# Design review: a minibinder against a FAR1 domain-containing protein

The starting design is a helical minibinder of 85 residues that lies across a set of β-strands in its target, a FAR1 domain-containing protein from rosids. Every structure here is modelled, and every effect on binding is judged from a prediction of the interface, with nothing measured.

Starting design: SKYDRVLRAMQQLKQKYKDYPNIAENLEALIEFLQEGAESGDDDSVIRSLQTILENMIEVFSEDGDDPKLVEVLRELLEEVKKAQ

Target: MDMEVDDGNGRLETSAAGEQSTCDVDTNQEPYVGMDFESEEDARAFYNKYAKQEGFLTRVLSSRKSERDRSIISRGLGCRGGSVNRKQDGQREVCTAMILLKREKSGRWVVRKFVRDHNHPLVVQLQKSRRIIDEKDRKIQELTAELRVKKRLSSAYREQLLKLMKDVEDHNEHLRTKVELVFDNLREFEAKRKEVSDRK

Co-folded model of the target and the binder:
Amino acid sequence: MDMEVDDGNGRLETSAAGEQSTCDVDTNQEPYVGMDFESEEDARAFYNKYAKQEGFLTRVLSSRKSERDRSIISRGLGCRGGSVNRKQDGQREVCTAMILLKREKSGRWVVRKFVRDHNHPLVVQLQKSRRIIDEKDRKIQELTAELRVKKRLSSAYREQLLKLMKDVEDHNEHLRTKVELVFDNLREFEAKRKEVSDRK
Amino acid sequence: SKYDRVLRAMQQLKQKYKDYPNIAENLEALIEFLQEGAESGDDDSVIRSLQTILENMIEVFSEDGDDPKLVEVLRELLEEVKKAQ
């Protein structure tokens, strides 16, 4: 039983994955007003997935940040009407398709406006390019999140190191003071010893 | 031109509110939208699209009263966009 390879691991059974088919039931869902998400990142990922399925690229149209902590509290995303969505006859089309999202006090993100209609045809060949771009964007998001975590940890370690260095410096100063006191006492003892020996 | 008047209005508002980051950042994004659209030479379409985007932003941002200054600036810009048409 070589054995451990498996198989209580269920490597085939879990990857066989009727579970993934079940998880995909809602994958083609269109945004709607009132739809909610746990975070801005989840909402943005959903709209980007929708855009990929519909054959357009997205752009950020607006952001609002809290005056208190500068966290994002509102996000607008739209269709990128640049060279990717250009009409075949060379006339550039500007697009009003968009989604507007706001963070509620609960921390959940809610779709407040969704404009489905595009001012231009959608190009089928963009689907392949968008898949590649989406995969790279996902990796960038993952690495960015990892970088933020590591920066916070590095800053925390820097603070701890600086505190330790100060504690060592304070301890060294305390030791220096004690050494000075011992030398002063020895000088007094030497002075007294010399005074006693001069009586003879 | 209509485009020049709208762009000038947007730049003037951005300068007027340069000390308000939410206002300045949103105006900059809208300026970029307008400038990218103008590469087509169809200024009427770009300006109509900008009007639609502004109307939607005002609708959503007005609901909670969270940033009334931004809404006021967006309404001012919308009026300039309507006048330029």

Helix 3 of the binder covers a nonpolar patch, with Ile53 and Asn56 against target Met98, and Met57 and Val60 against target Leu100. Beside it, binder Glu59, Glu63 and Asp64 form salt bridges with target Lys113, Arg112 and Lys102, respectively. Helix 2 follows the target strand running from Arg59 to Lys65, whose backbone makes hydrogen bonds with binder Asn22 and Asn26. Binder Glu25 and Glu36 pair with target Arg70 and Arg59, while binder Phe33 and Val46 meet Val94 in a target loop.

## 1. Val60→Leu

Val60→Leu is predicted to impair binding severely. In the starting design, this helix 3 valine sits among target Leu100, Lys102, Arg112 and Lys113, whereas the mutant cannot be placed reliably on the target. Leucine is also nonpolar but reaches farther and branches differently, so a poor steric fit is a plausible cause.

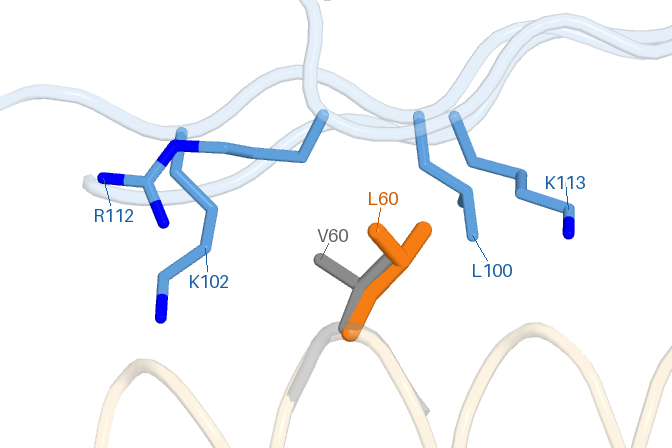
Val60→Leu overlaid on the starting pose, with the old side chain gray, the new one orange, and target Leu100, Lys102, Arg112 and Lys113 blue. Here and below, any dashes link polar atoms that lie close in one sampled model; only those that persist from model to model count as bonds in the text.

## 2. Asn56→Gln

With Asn56→Gln, predicted affinity falls sharply. The helix 3 asparagine rests against target Met98 and Lys113, and the glutamine mutant has no dependable binding mode. The mutation keeps the amide and adds only a methylene, which suggests that the length of this side chain matters.

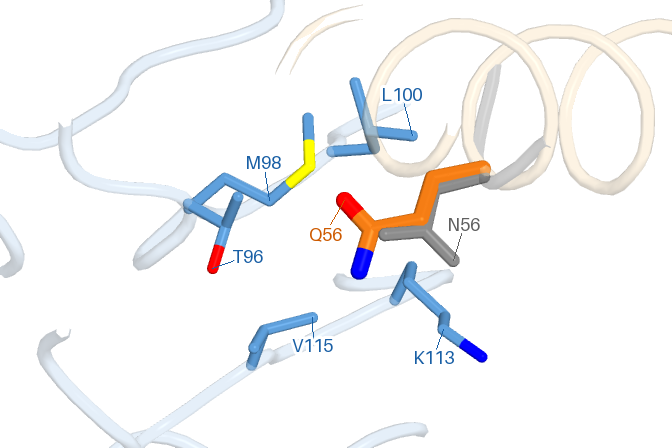
Asn56→Gln superimposed on the starting pose, near target Thr96, Met98, Leu100, Lys113 and Val115.

## 3. Asn56→Ile

Asn56→Ile comes out far behind in the prediction. A nonpolar residue might seem suited to the asparagine's neighbors, target Met98 and the aliphatic stem of Lys113, yet the binder's placement becomes uncertain. Branching close to the backbone or loss of the amide could be responsible.

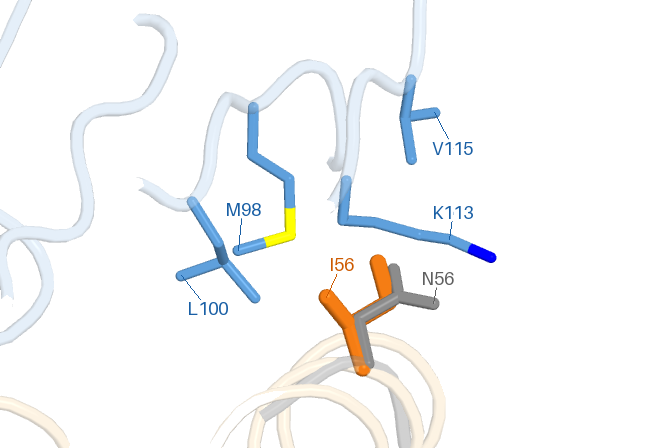
Asn56→Ile laid over the starting pose, with target Met98, Leu100, Lys113 and Val115.

## 4. Val60→Ile

Val60→Ile is computed to be strongly unfavorable. Isoleucine preserves valine's β-branch and adds a single carbon, but the model no longer docks the binder convincingly. Taken with the leucine mutant, this implies little spare room between target Leu100 and the surrounding basic side chains.

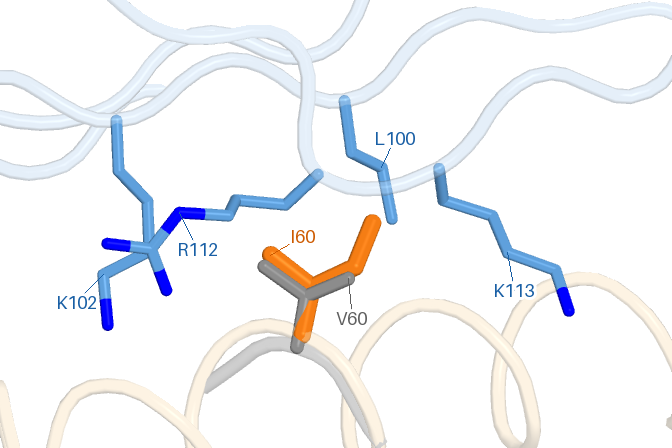
Val60→Ile overlaid on the starting pose, among target Leu100, Lys102, Arg112 and Lys113.

## 5. Val60→Tyr

Predicted affinity drops steeply with Val60→Tyr. Aromatic rings can lie favorably against lysine and arginine, and target Lys102, Arg112 and Lys113 all border the valine, but no credible complex emerges. The ring is probably too large for the site, in keeping with the other replacements here.

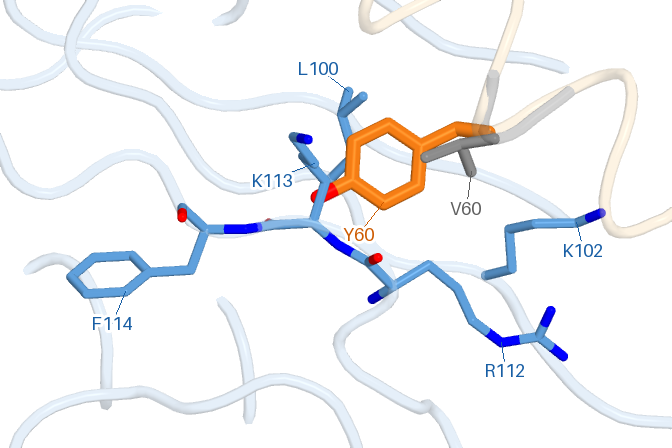
Val60→Tyr set onto the starting pose, beside target Leu100, Lys102, Arg112, Lys113 and Phe114.

## 6. Glu59→Ile

The Glu59→Ile mutant is predicted to bind far more weakly than the starting design. It removes the helix 3 carboxylate that pairs with target Lys113, and its position on the target is unresolved. Isoleucine cannot offset the lysine's charge, so the lost salt bridge is the likeliest explanation.

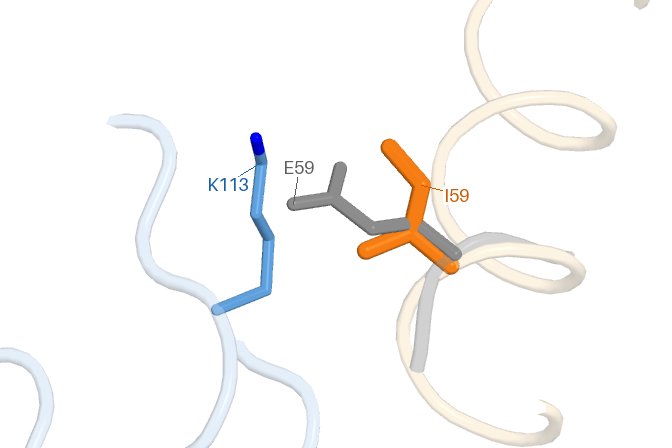
Glu59→Ile superimposed on the starting pose, opposite target Lys113.

## 7. Asn26→His

Asn26→His falls far behind in the prediction. On helix 2, the asparagine lies against target Ser62 and hydrogen-bonds to the backbone of Ser63; with histidine, the model finds no trustworthy arrangement. Backbone hydrogen bonds demand close geometry, which the bulkier ring may be unable to reproduce.

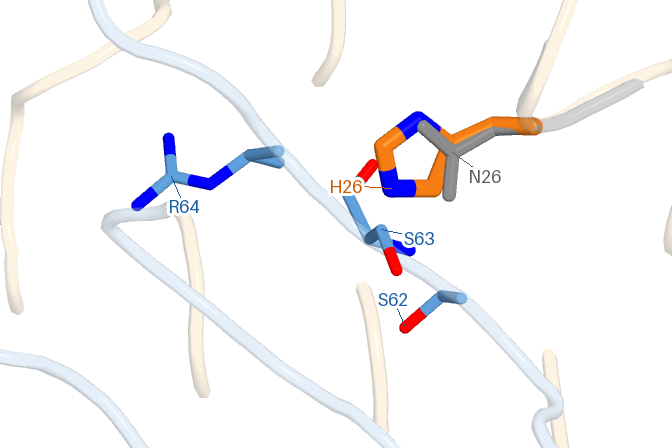
Asn26→His laid over the starting pose, alongside target Ser62, Ser63 and Arg64.

## 8. Glu25→Asn

Glu25→Asn is predicted to impair binding, though less severely than the preceding mutations. The helix 2 glutamate forms a salt bridge with Arg70 in a target loop, and the mutant's docking is uncertain. A shorter, neutral side chain presumably gives up that attraction without replacing it.

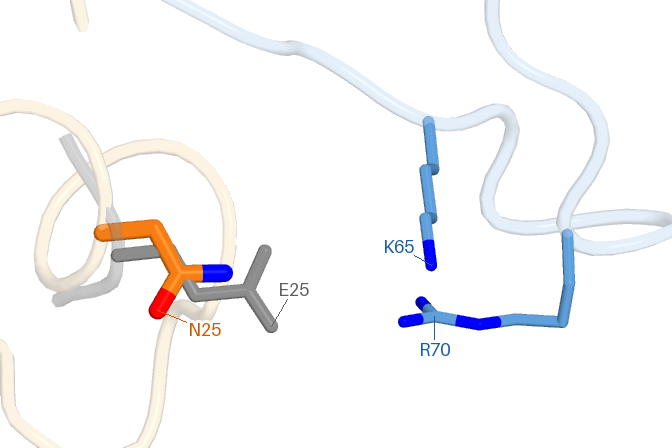
Glu25→Asn, shown with target Lys65 and Arg70.

## 9. Asn56→Trp

Asn56→Trp is computed to be highly unfavorable. A large indole replaces the small amide beside target Met98 and Lys113, and no well-defined complex results. Longer, branched and aromatic replacements all fare badly here, suggesting a site closely matched to asparagine's compact shape.

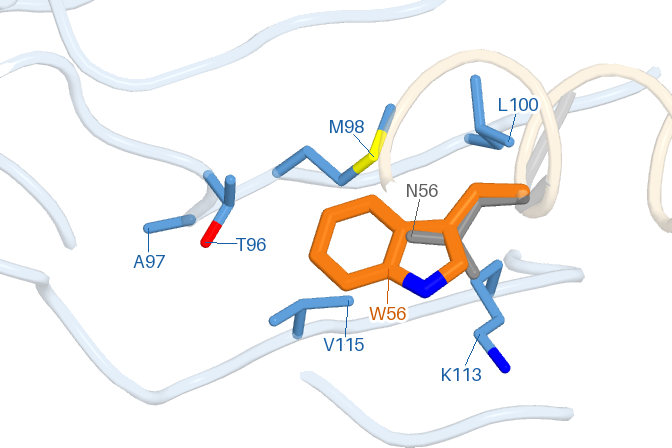
Asn56→Trp overlaid on the starting pose, with target residues including Thr96, Met98, Leu100 and Lys113.

## 10. Asn26→Thr

Predicted affinity falls with Asn26→Thr, though less than with histidine. The binding mode is again doubtful. Threonine is small and polar, but its hydroxyl may not reach the backbone of target Ser63 as the amide does. Hydrogen-bonding ability alone seems insufficient at this position.

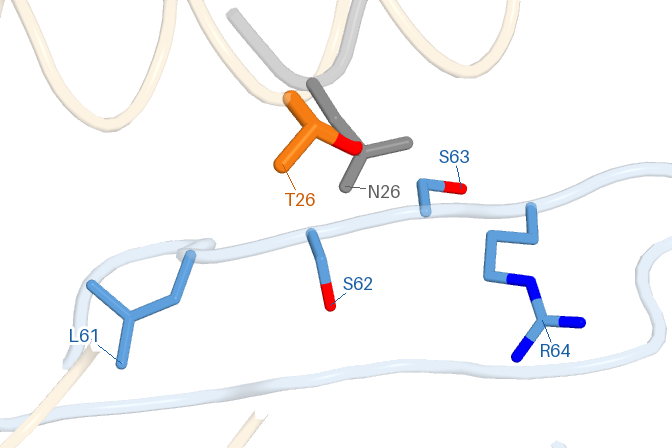
Asn26→Thr beside target Leu61, Ser62, Ser63 and Arg64.

## 11. Asn22→Val

Asn22→Val is predicted to impair binding greatly. This helix 2 asparagine touches target Arg64 and hydrogen-bonds to the backbone of Lys65, while the mutant has no reliable placement. Valine's side chain cannot make that bond, and its branched shape may also fit poorly against the strand.

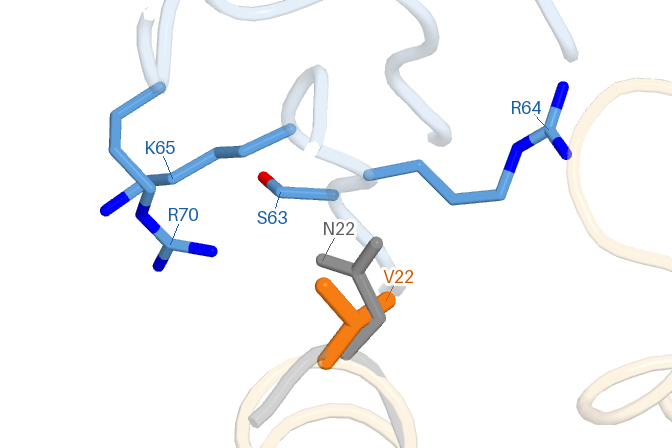
Asn22→Val set onto the starting pose, near target Ser63, Arg64, Lys65 and Arg70.

## 12. Phe61→Gln

Phe61→Gln leaves predicted binding about the same. The phenylalanine on helix 3 leans against target Arg64, whereas glutamine hydrogen-bonds to target Arg64 and Ser74. Polar contacts appear to compensate for the lost ring. With no clear gain, the starting design remains the running best.

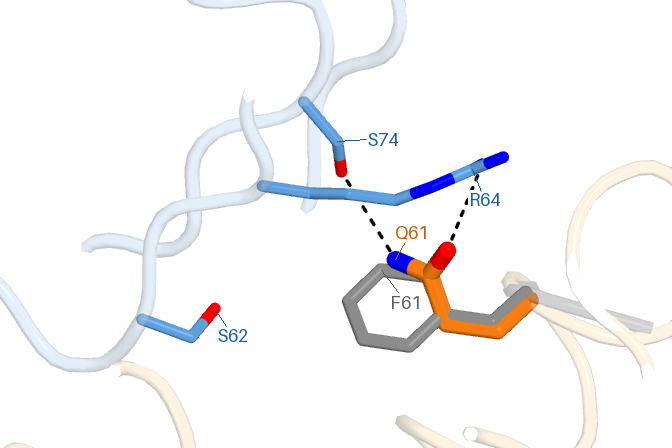
Phe61→Gln with target Ser62, Arg64 and Ser74.

## 13. Ala29→Asn

Ala29→Asn is predicted to improve binding. The helix 2 alanine only grazes target Leu61, while asparagine extends far enough to rest against it. No new hydrogen bond is apparent, so the benefit probably comes from filling a gap beside the strand. This mutant becomes the running best.

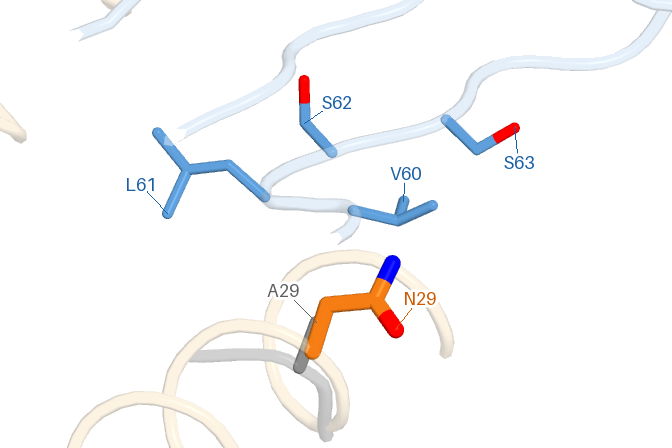
Ala29→Asn next to target Val60, Leu61, Ser62 and Ser63.

## 14. Glu36→Asp

Added to Ala29→Asn, Glu36→Asp comes out ahead in the prediction. In the running best, the helix 2 glutamate pairs with target Arg80 as well as Arg59; aspartate keeps only the bridge to Arg59. A shorter acid may lose less flexibility on binding, but the contacts themselves do not explain the gain. The mutation is carried forward.

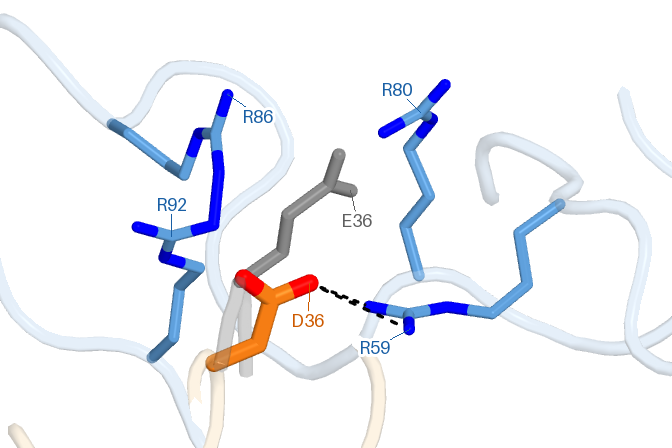
Glu36→Asp among target Arg59, Arg80, Arg86 and Arg92.

## 15. Met57→His

With Met57→His, predicted affinity rises over the running best. The helix 3 methionine contacts target Leu100. Histidine retains that contact, adds target Leu61 and Ser62, and hydrogen-bonds to Ser62. A ring with polar nitrogens seems suited to this border between nonpolar and polar surface.

Elsewhere, binder Phe61 reaches target Ser74 and the backbone of binder Asp66 bonds to target Arg64, while binder Asn22 loses its bond to the backbone of target Lys65. The mutation joins Ala29→Asn/Glu36→Asp in the running best.

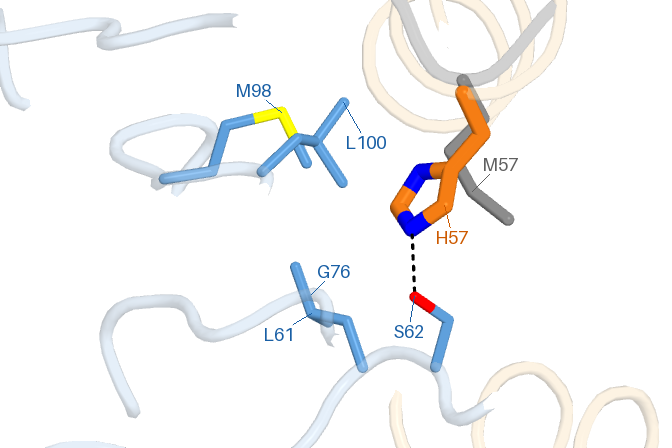
Met57→His with target Leu61, Ser62, Gly76, Met98 and Leu100.

## 16. Ser40→Tyr

Ser40→Tyr is computed to be unfavorable. The serine, in a binder loop, only brushes target Gly90, Gln91 and Arg92; tyrosine presses against these and Arg86. On helix 2, binder Asn22 and Glu25 regain their bonds to target Lys65 and Arg70, and binder Phe33 meets target Leu61.

However, binder Phe61 loses target Ser62 and Ser74, and binder Asp66 loses its backbone bond to target Arg64. The large ring may shift the binder at the expense of more valuable contacts. Serine is retained.

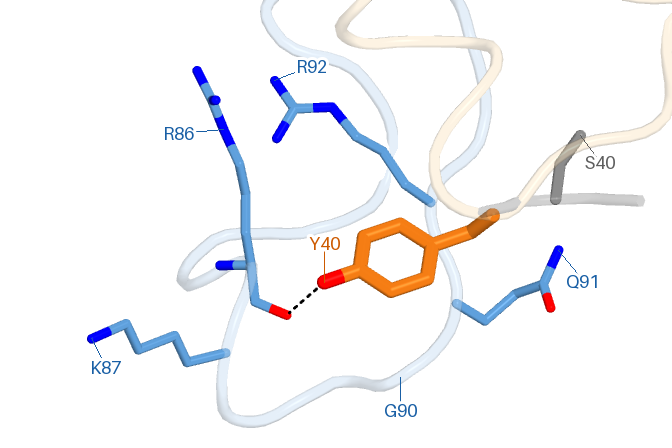
Ser40→Tyr beside target Arg86, Lys87, Gly90, Gln91 and Arg92.

## 17. Glu39→Lys

Glu39→Lys comes out behind the running best in the prediction. The loop glutamate rests against target Gly90, but lysine finds no lasting partner, and the backbone bond from binder Asp66 to target Arg64 disappears. A positive charge near target Arg92 may be repelled. The mutation is not kept.

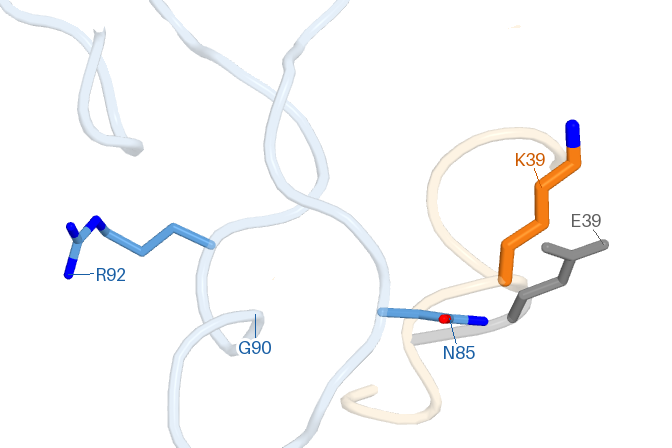
Glu39→Lys near target Asn85, Gly90 and Arg92.

## The resulting design

The best design overall is Ala29→Asn/Glu36→Asp/Met57→His. It comes out far ahead of the starting design in the prediction, and its interface is modelled with confidence.

Final design: SKYDRVLRAMQQLKQKYKDYPNIAENLENLIEFLQDGAESGDDDSVIRSLQTILENHIEVFSEDGDDPKLVEVLRELLEEVKKAQ

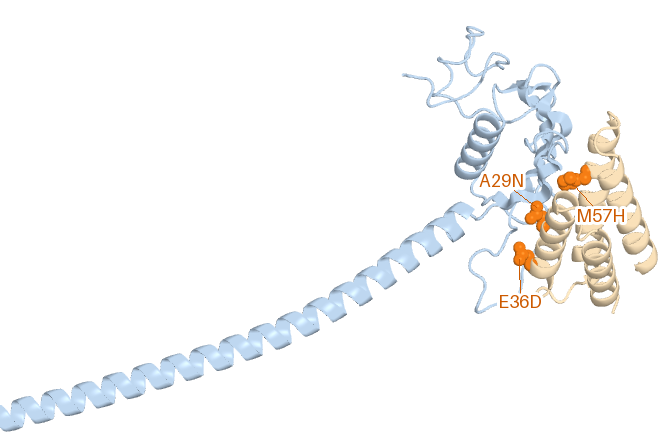
The final complex, with the target pale blue, the binder pale orange and the side chains changed by Ala29→Asn/Glu36→Asp/Met57→His as orange spheres.

## What this target wants from a binder

The predictions favor compact side chains where helix 3 crosses target Met98 and Leu100: asparagine at binder position 56 and valine at 60. Along target Leu61 to Ser63, they favor polar residues that also pack well, namely binder Asn26 for its bond to the strand's backbone, Asn29 against the leucine, and His57 linking target Ser62 with Leu100. Binder position 61 accepts either phenylalanine or glutamine, although this was tested only in the starting design.

Around this center the target is basic, and the predictions favor acids facing it: binder Glu59 for target Lys113, binder Asp36 for target Arg59, and binder Glu39 near the target loop around Gly90. Binder Glu63 and Asp64 also form salt bridges but were not varied. Binder Asn22 and Glu25 matter in the starting design, though neither is among the final design's main contacts.

The changes to avoid, on these predictions, are enlarging binder positions 56 and 60, replacing the asparagines that bond to the target's backbone, neutralizing or reversing the interface acids, and placing a bulky ring at position 40, where added local contact comes with weaker predicted binding overall.